The most distinctive residue at this site is a cysteine, the only one there, in a loop between two helices. Two arginines sit just before it in the chain, and a glycine follows it. The target is the DUF6398 domain-containing protein from a Phycisphaerae bacterium, and the binder is an antibody Fv with a heavy chain (HC) and a light chain (LC).

Target sequence: MAAQPQIDERSCRESLERFFGDHPDTATQRRALKALRLLAACETPLRGKPEGWAAGIIYSLANQDRRACGVPGLLNSEVEALFGVSIGTIRKRAAQIERLLAV
Starting binder, HC then LC: VH: EVQLVESGGGLVQPGGSLRLSCAASGFTFSDYAMNWVRQAPGKGLEWVSYISRRRNITYYADSVKGRFTISRDNAKNSLYLQMNSLRAEDTAVYYCARRAGGGGSWSGGNAFDYWGQGTLVTVSS VL: DIVMTQSPLSLPVTPGEPASISCRSSQSLGEGDNPAQLDWYLQKPGQSPQLLIYLASKRASGVPDRFSGSGSGTDFTLKISRVEAEDVGVYYCMQGLDPSTFGQGTRLEIK

Numbering runs sequentially along each chain shown, not by an antibody scheme. The cysteine is target Cys69, and its neighbors are target Arg66, Arg67 and Gly70. In the starting model, the first light-chain loop (CDR-L1) lay over this stretch: LC Pro35 paired backbone to backbone with target Cys69, and the side chain of LC Gln37 hydrogen-bonded to that residue's backbone. The heavy chain covered target Leu75 and Glu78 with HC Tyr50, and a pocket around target Leu61 and Pro72 with HC Trp106.

Structures and outcomes alike are computed: a structure prediction model's judgment of the interface, not a laboratory assay, decided each verdict. Whether any of these designs really binds is unknown.

## Step 1: LC Glu31Asp/LC Asn34Arg

Relative to the incumbent, here the starting design, LC Glu31Asp/LC Asn34Arg was predicted to make a better binder of the target. Both mutations were in CDR-L1 and both were carried forward. LC Asp31 kept the hydrogen bond to target Tyr59 and the salt bridge with target Arg91 that LC Glu31 had made. LC Asn34 had touched target Asn63 and Cys69; LC Arg34 kept those contacts, added target Ala62, and hydrogen-bonded to Tyr59 and to the backbone of Arg67, Ala68 and Gly70. The longer side chain's extra reach probably helped, though the pair was tested together.

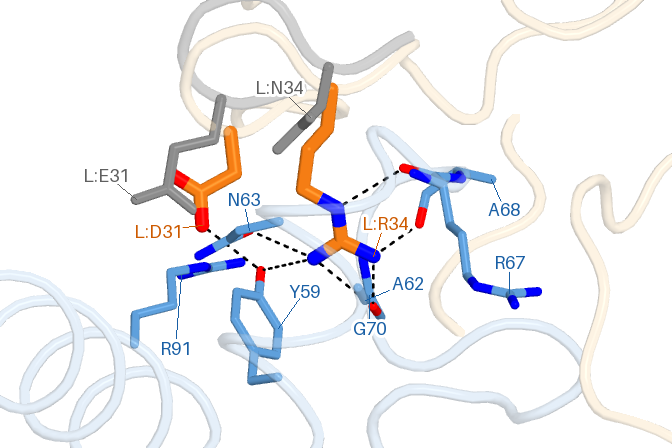
LC Asn34Arg and LC Glu31Asp, with the old side chains in gray, the new ones in orange, and target residues including Tyr59, Asn63, Arg67 and Arg91 in blue. These views use one predicted model apiece and draw its polar contacts as dashes; the text goes by what most predictions agree on, which may be fewer bonds.

## Step 2: LC Asp31Tyr/LC Arg34Asn

Consider LC Asp31Tyr/LC Arg34Asn. Relative to the incumbent, the predicted affinity for the target was lowered, so neither mutation was kept. LC Tyr31 lay against target Tyr59, Asn63, Cys69 and Arg91, but the hydrogen bond to Tyr59 and the salt bridge with Arg91 were gone. LC Asn34 kept its bond to target Asn63 and reached only one backbone, that of Ala68. A plausible reason is that two charged side chains had been swapped for neutral ones, at a cost in polar contacts.

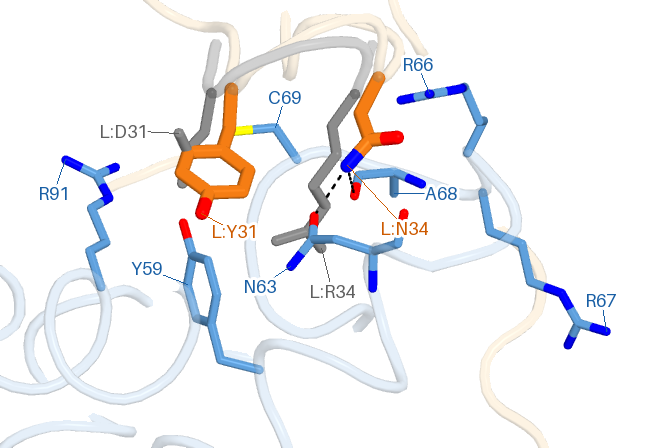
LC Arg34Asn and LC Asp31Tyr beside target Tyr59, Asn63, Ala68 and Arg91.

## Step 3: LC Pro99Gln

With LC Pro99Gln introduced into the incumbent, binding to the target was predicted to improve, and the mutation was carried forward. This residue sits in CDR-L3, at the edge of the interface. LC Pro99 had only grazed target Leu75; LC Gln99 made similarly light contact with Leu75 and Ser77. Such slight changes don't really explain the gain.

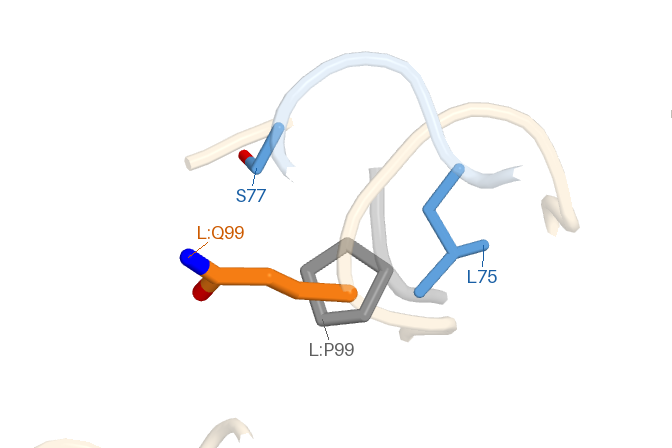
LC Pro99Gln near target Leu75 and Ser77.

## Step 4: HC Arg53Phe/LC Asp33Phe

The likely effect of HC Arg53Phe/LC Asp33Phe was that binding got much weaker, according to the prediction, and the incumbent stayed. In CDR-H2, HC Arg53 had hydrogen-bonded to the backbone of target Asp22; HC Phe53 merely rested against that residue. In CDR-L1, LC Asp33 had formed a salt bridge with target Arg66, while LC Phe33 touched Arg66 and Asn63 without one. Phenylalanine has neither charge nor hydrogen-bonding groups in its side chain, which may explain the loss, but the two sites can't be separated here.

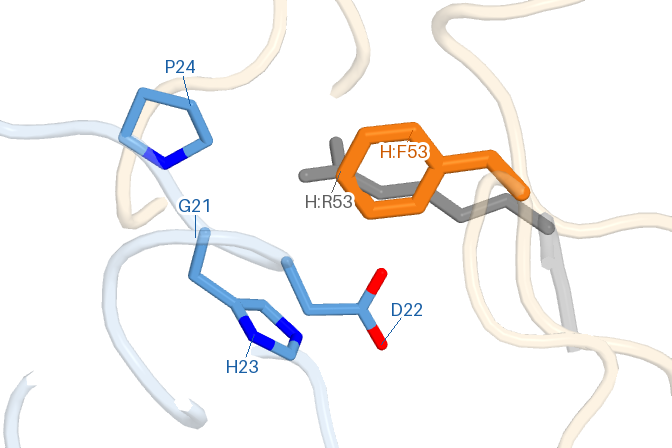
HC Arg53Phe beside target Gly21, Asp22, His23 and Pro24.

## Step 5: LC Arg34Gly

LC Arg34Gly versus the incumbent: much weaker, by prediction, and not kept. As a single mutation, it tested LC Arg34 directly. The arginine had lain against target Ala62, Asn63, Arg66, Arg67 and Cys69, with hydrogen bonds to Asn63 and to the backbone of Arg67, Ala68 and Gly70. LC Gly34 left only a light touch on Arg66. The likely reason is simple: glycine has no side chain to replace any of this.

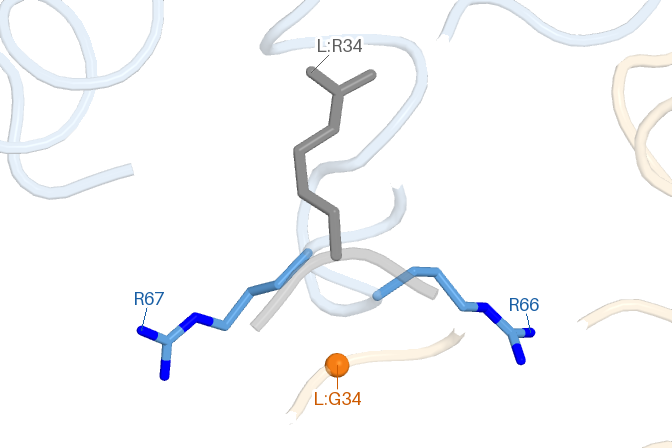
LC Arg34Gly near target Arg66 and Arg67, with the old binder laid onto the new pose.

## Step 6: HC Arg54Lys/LC Asp31Glu

In our computational screen, HC Arg54Lys/LC Asp31Glu was predicted to strengthen binding, and both mutations were carried forward. HC Arg54, in CDR-H2, had made a salt bridge with target Asp22; HC Lys54 made only slight contact in this model. LC Glu31, a return to the starting residue, kept the hydrogen bond to target Tyr59 and the salt bridge with Arg91, and also lay against Tyr59. The longer acidic side chain may have compensated for the thinner contact at Asp22, but neither mutation was tested alone.

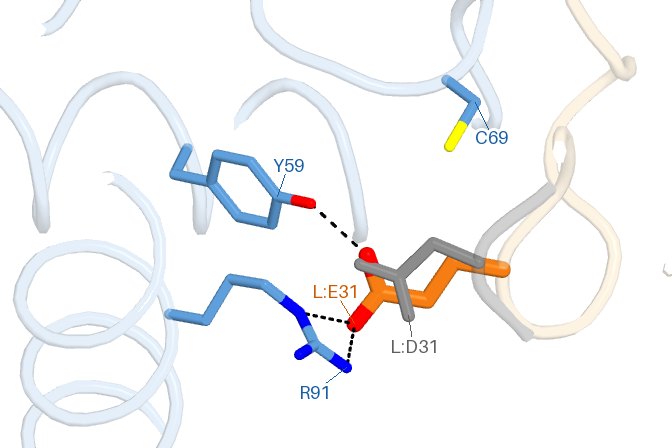
LC Asp31Glu beside target Tyr59, Cys69 and Arg91.

## Step 7: LC Glu31Tyr/LC Arg34Asn

Relative to the incumbent, LC Glu31Tyr/LC Arg34Asn was predicted to make a much poorer binder of the target, and it was dropped. LC Tyr31 again covered target Tyr59, Asn63, Cys69 and Arg91 but lost the salt bridge with Arg91 and the hydrogen bond to Tyr59. LC Asn34 held on to target Asn63 and touched Ala68, without the backbone bonds of LC Arg34. As in step 2, lost charge is a reasonable explanation, shared between two positions.

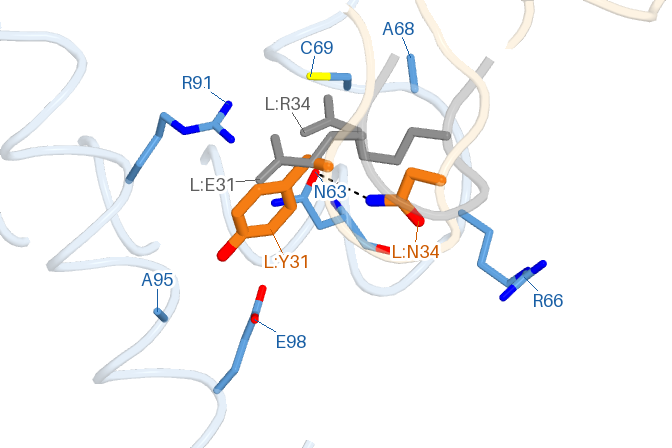
LC Arg34Asn and LC Glu31Tyr beside target Asn63, Ala68, Cys69 and Arg91.

## Step 8: HC Tyr50Leu/HC Asn110Leu/LC Pro35Val

Consider HC Tyr50Leu/HC Asn110Leu/LC Pro35Val. Relative to the incumbent, the predicted affinity for the target was lowered, and none of the three was kept. HC Leu50 still met target Glu78 but lost the hydrogen bond to it and the contact with Leu75. HC Leu110, in CDR-H3, gained contact with target Gly73, Leu74 and Leu75. LC Val35 kept the backbone pairing with Cys69 and added one with Arg67, but moved off Ala68. Leucine's inability to hydrogen-bond to Glu78 may have mattered most, though the trio leaves that open.

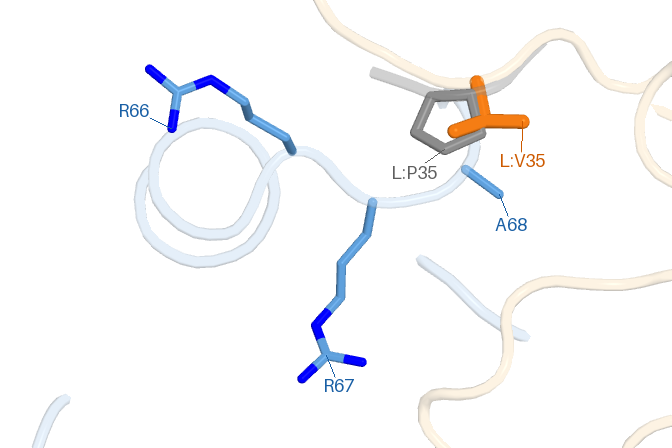
LC Pro35Val beside target Arg66, Arg67 and Ala68.

## Step 9: LC Gly30Ala/LC Asp33Thr

With LC Gly30Ala/LC Asp33Thr introduced into the incumbent, binding to the target was predicted to weaken greatly, so the incumbent stood. Position 30 made only marginal contact with target Cys69 before and after. At position 33, the salt bridge with target Arg66 disappeared, leaving LC Thr33 in plain contact with that arginine. The missing negative charge is the likelier cause, as it was the larger change in contacts.

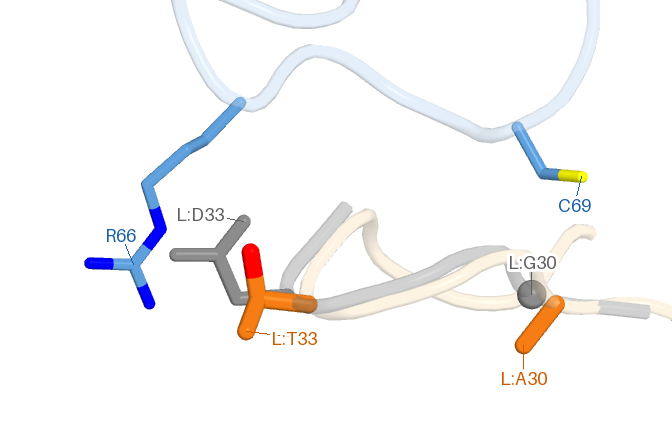
LC Asp33Thr and LC Gly30Ala beside target Arg66 and Cys69.

## Step 10: HC Gly104Tyr/HC Asn110Leu/LC Asp33Tyr

The likely effect of HC Gly104Tyr/HC Asn110Leu/LC Asp33Tyr was that binding got much weaker, according to the prediction, and nothing was carried forward. Before the change, HC Gly104 skimmed target Asp22, His23 and Pro24, HC Asn110 skimmed Gly73 to Leu75, and LC Asp33 held its salt bridge with Arg66. The model could not place the mutant reliably, so there are no new contacts to compare. Tyrosine could not have kept the salt bridge, which may be part of the reason.

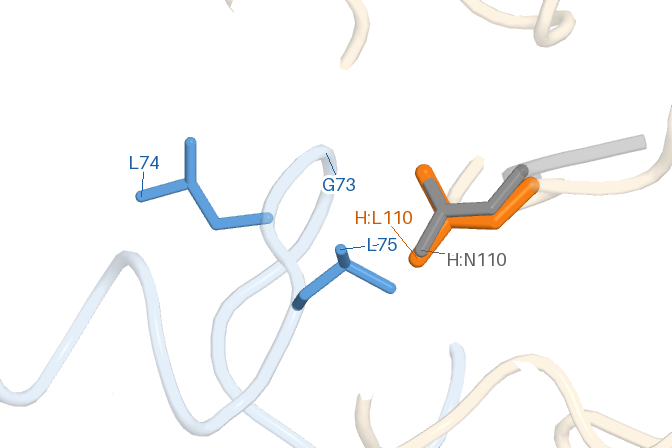
HC Asn110Leu near target Gly73, Leu74 and Leu75.

## Step 11: LC Gly30Leu/LC Asp98Gln

LC Gly30Leu/LC Asp98Gln versus the incumbent: much weaker, by prediction, and set aside. LC Asp98, in CDR-L3, had touched target Asn76 and hydrogen-bonded to both the side chain and the backbone of Ser77. LC Gly30 had lain lightly by Cys69. Again the model gave no dependable placement of the mutant, so the contacts cannot say which change did the harm.

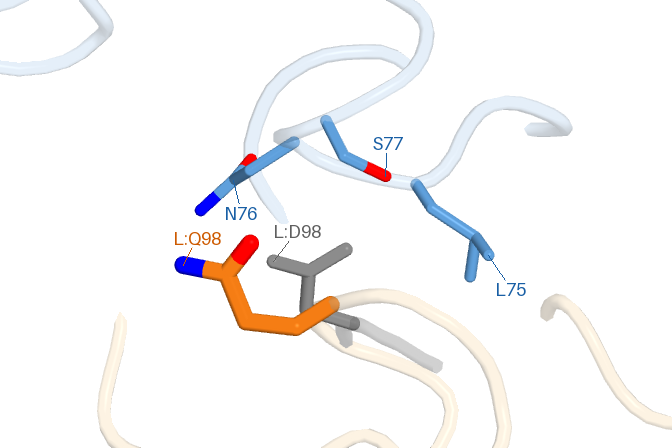
LC Asp98Gln near target Leu75, Asn76 and Ser77.

## Step 12: HC Ser107Asp/LC Gln37Asn/LC Leu55His

In our computational screen, HC Ser107Asp/LC Gln37Asn/LC Leu55His was predicted to weaken binding greatly, and the incumbent was retained. LC Gln37 had hydrogen-bonded to the backbone of target Cys69, LC Leu55 had covered Ala68, and HC Ser107 had brushed Arg67 and Pro72. The mutant's placement was too uncertain to read. Asparagine's shorter side chain may have fallen short of Cys69, but that is only one candidate among three.

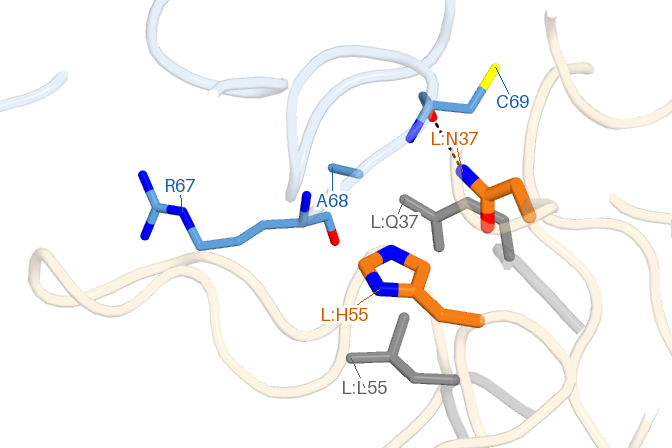
LC Gln37Asn and LC Leu55His near target Arg67, Ala68 and Cys69.

## Step 13: HC Ile57Leu/HC Ala100Pro/HC Ser105Trp

Relative to the incumbent, HC Ile57Leu/HC Ala100Pro/HC Ser105Trp was predicted to make a better binder of the target, and all three mutations were carried forward. HC Ser105, in CDR-H3, had only brushed target Gly73. HC Trp105 lay against Phe19, His23, Asp25 and Pro72, and its side chain hydrogen-bonded to the backbone of His23 and Pro24. HC Leu57 added Ala81 and Leu82 to its contact with Glu78, while position 100 had no steady contact either way. The large aromatic side chain probably contributed much of the gain, though it was not tested alone.

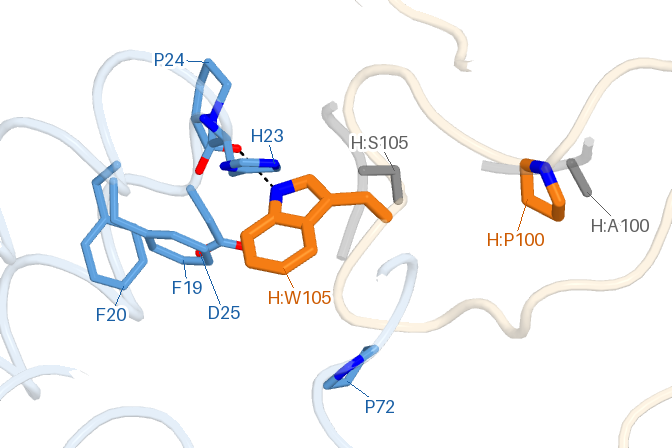
HC Ser105Trp and HC Ala100Pro near target Phe19, His23, Pro24, Asp25 and Pro72.

## Step 14: HC Phe29Ile/HC Lys54Arg/HC Gly103Ser

Consider HC Phe29Ile/HC Lys54Arg/HC Gly103Ser. Relative to the incumbent, the predicted affinity for the target was raised, and all three mutations were carried forward. HC Lys54 had by then formed a salt bridge with target Asp22. HC Arg54, the starting residue again, stayed against Asp22 and hydrogen-bonded to the backbone of Gly21 instead. Positions 29 and 103 had no steady contact before or after. Arginine's additional hydrogen-bonding capacity may have helped, but the contacts do not settle the matter.

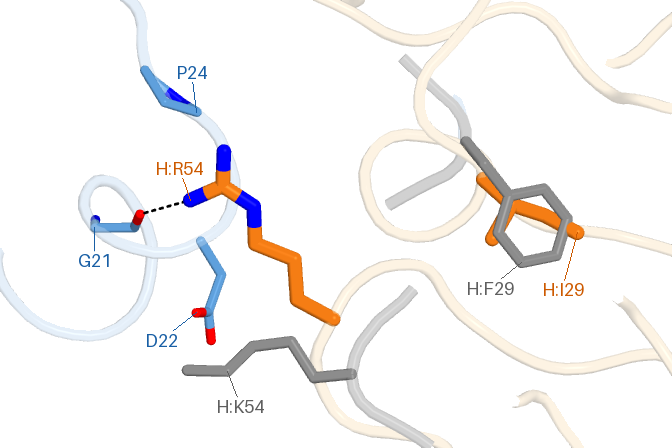
HC Lys54Arg and HC Phe29Ile near target Gly21, Asp22 and Pro24.

## Step 15: HC Ser52Thr/LC Pro35Asp/LC Asp98Leu

With HC Ser52Thr/LC Pro35Asp/LC Asp98Leu introduced into the incumbent, binding to the target was predicted to weaken greatly, and none was kept. LC Leu98 still touched target Asn76 but lost every hydrogen bond to Ser77. LC Asp35 kept the backbone pairing with Cys69 but no longer covered Arg67 and Ala68. HC Thr52 gained contact with Glu78. Leucine's nonpolar side chain cannot hydrogen-bond to Ser77, a likely part of the loss.

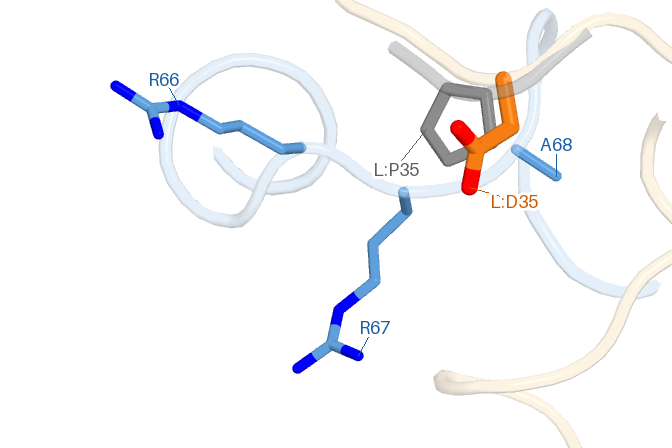
LC Pro35Asp beside target Arg66, Arg67 and Ala68.

## Step 16: HC Tyr50His/HC Asn110Ser/LC Arg34Gly

The likely effect of HC Tyr50His/HC Asn110Ser/LC Arg34Gly was that binding got much weaker, according to the prediction, and the incumbent stayed. HC His50 reproduced the listed contacts of HC Tyr50 with target Leu75 and Glu78. HC Ser110 lost the hydrogen bonds of HC Asn110 to the backbone of Gly73 and Leu74. LC Gly34 gave up the whole arginine network. Step 5 showed that this last change alone was predicted to be very costly, so it probably accounts for much of the drop.

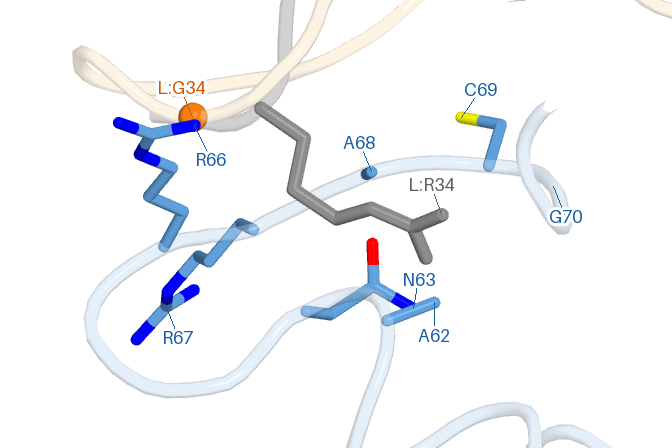
LC Arg34Gly beside target Asn63, Arg67, Ala68, Cys69 and Gly70.

## Step 17: LC Arg34Asn

LC Arg34Asn versus the incumbent: much weaker, by prediction, and not kept. This isolated the change seen in steps 2 and 7. LC Asn34 still hydrogen-bonded to target Asn63 and to the backbone of Arg67, but lost the bonds to the backbone of Ala68 and Gly70 and the contacts with Ala62 and Cys69. Asparagine is polar but short, so reach seems to matter here as well as polarity.

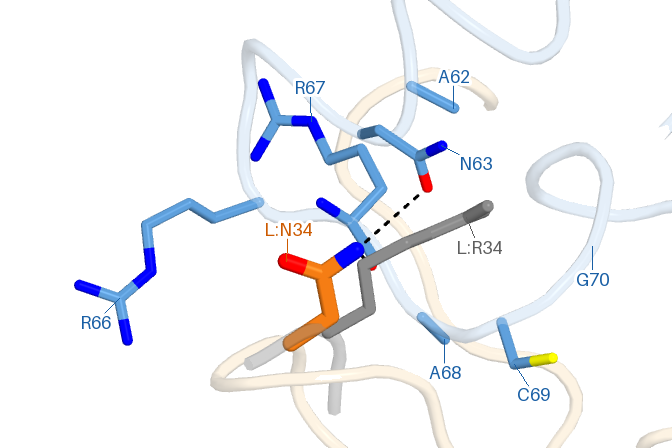
LC Arg34Asn beside target Asn63, Arg67, Ala68, Cys69 and Gly70.

## The final design

The incumbent after step 14 was the overall best, and was predicted to bind far better than the starting design.

Final binder, HC then LC: VH: EVQLVESGGGLVQPGGSLRLSCAASGFTISDYAMNWVRQAPGKGLEWVSYISRRRNLTYYADSVKGRFTISRDNAKNSLYLQMNSLRAEDTAVYYCARRPGGSGWWSGGNAFDYWGQGTLVTVSS VL: DIVMTQSPLSLPVTPGEPASISCRSSQSLGEGDRPAQLDWYLQKPGQSPQLLIYLASKRASGVPDRFSGSGSGTDFTLKISRVEAEDVGVYYCMQGLDQSTFGQGTRLEIK

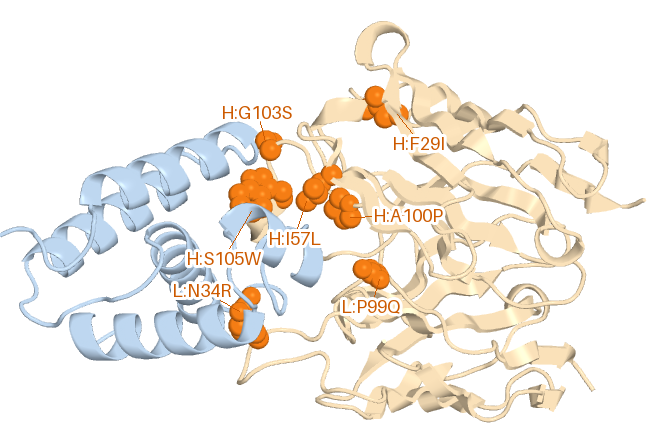
The whole final complex, with the target in pale blue, the binder in pale orange, and side chains that differ from the start as orange spheres.

## What this target wants from a binder

The predictions favored, most clearly, a long, positively charged side chain at LC 34. Arginine there spanned target Asn63 and the backbone from Arg67 to Gly70, and both glycine and asparagine were much worse when tested alone. Sitting near two target arginines did not spoil it.

An acidic residue was favored at LC 33, opposite target Arg66: phenylalanine, threonine and tyrosine all appeared in much weaker designs, though always with other mutations. LC 31 also seemed to want an acid, for target Tyr59 and Arg91. Both aspartate and glutamate served, while tyrosine fell short in company with LC Arg34Asn. At LC 98, aspartate suited target Ser77; glutamine and leucine both came in losing combinations.

On the heavy chain, a large aromatic at HC 105 looked valuable against target Phe19, His23 and Pro72, and a basic residue at HC 54 suited target Asp22, with lysine and arginine both acceptable. HC Tyr50, HC Arg53 and HC Asn110 are best kept, with less certainty, since their replacements were never tested alone. The same caution covers LC Pro35, LC Gln37 and LC Leu55 around target Cys69. The main thing to avoid is trading the charged and hydrogen-bonding side chains facing this loop for short or nonpolar ones.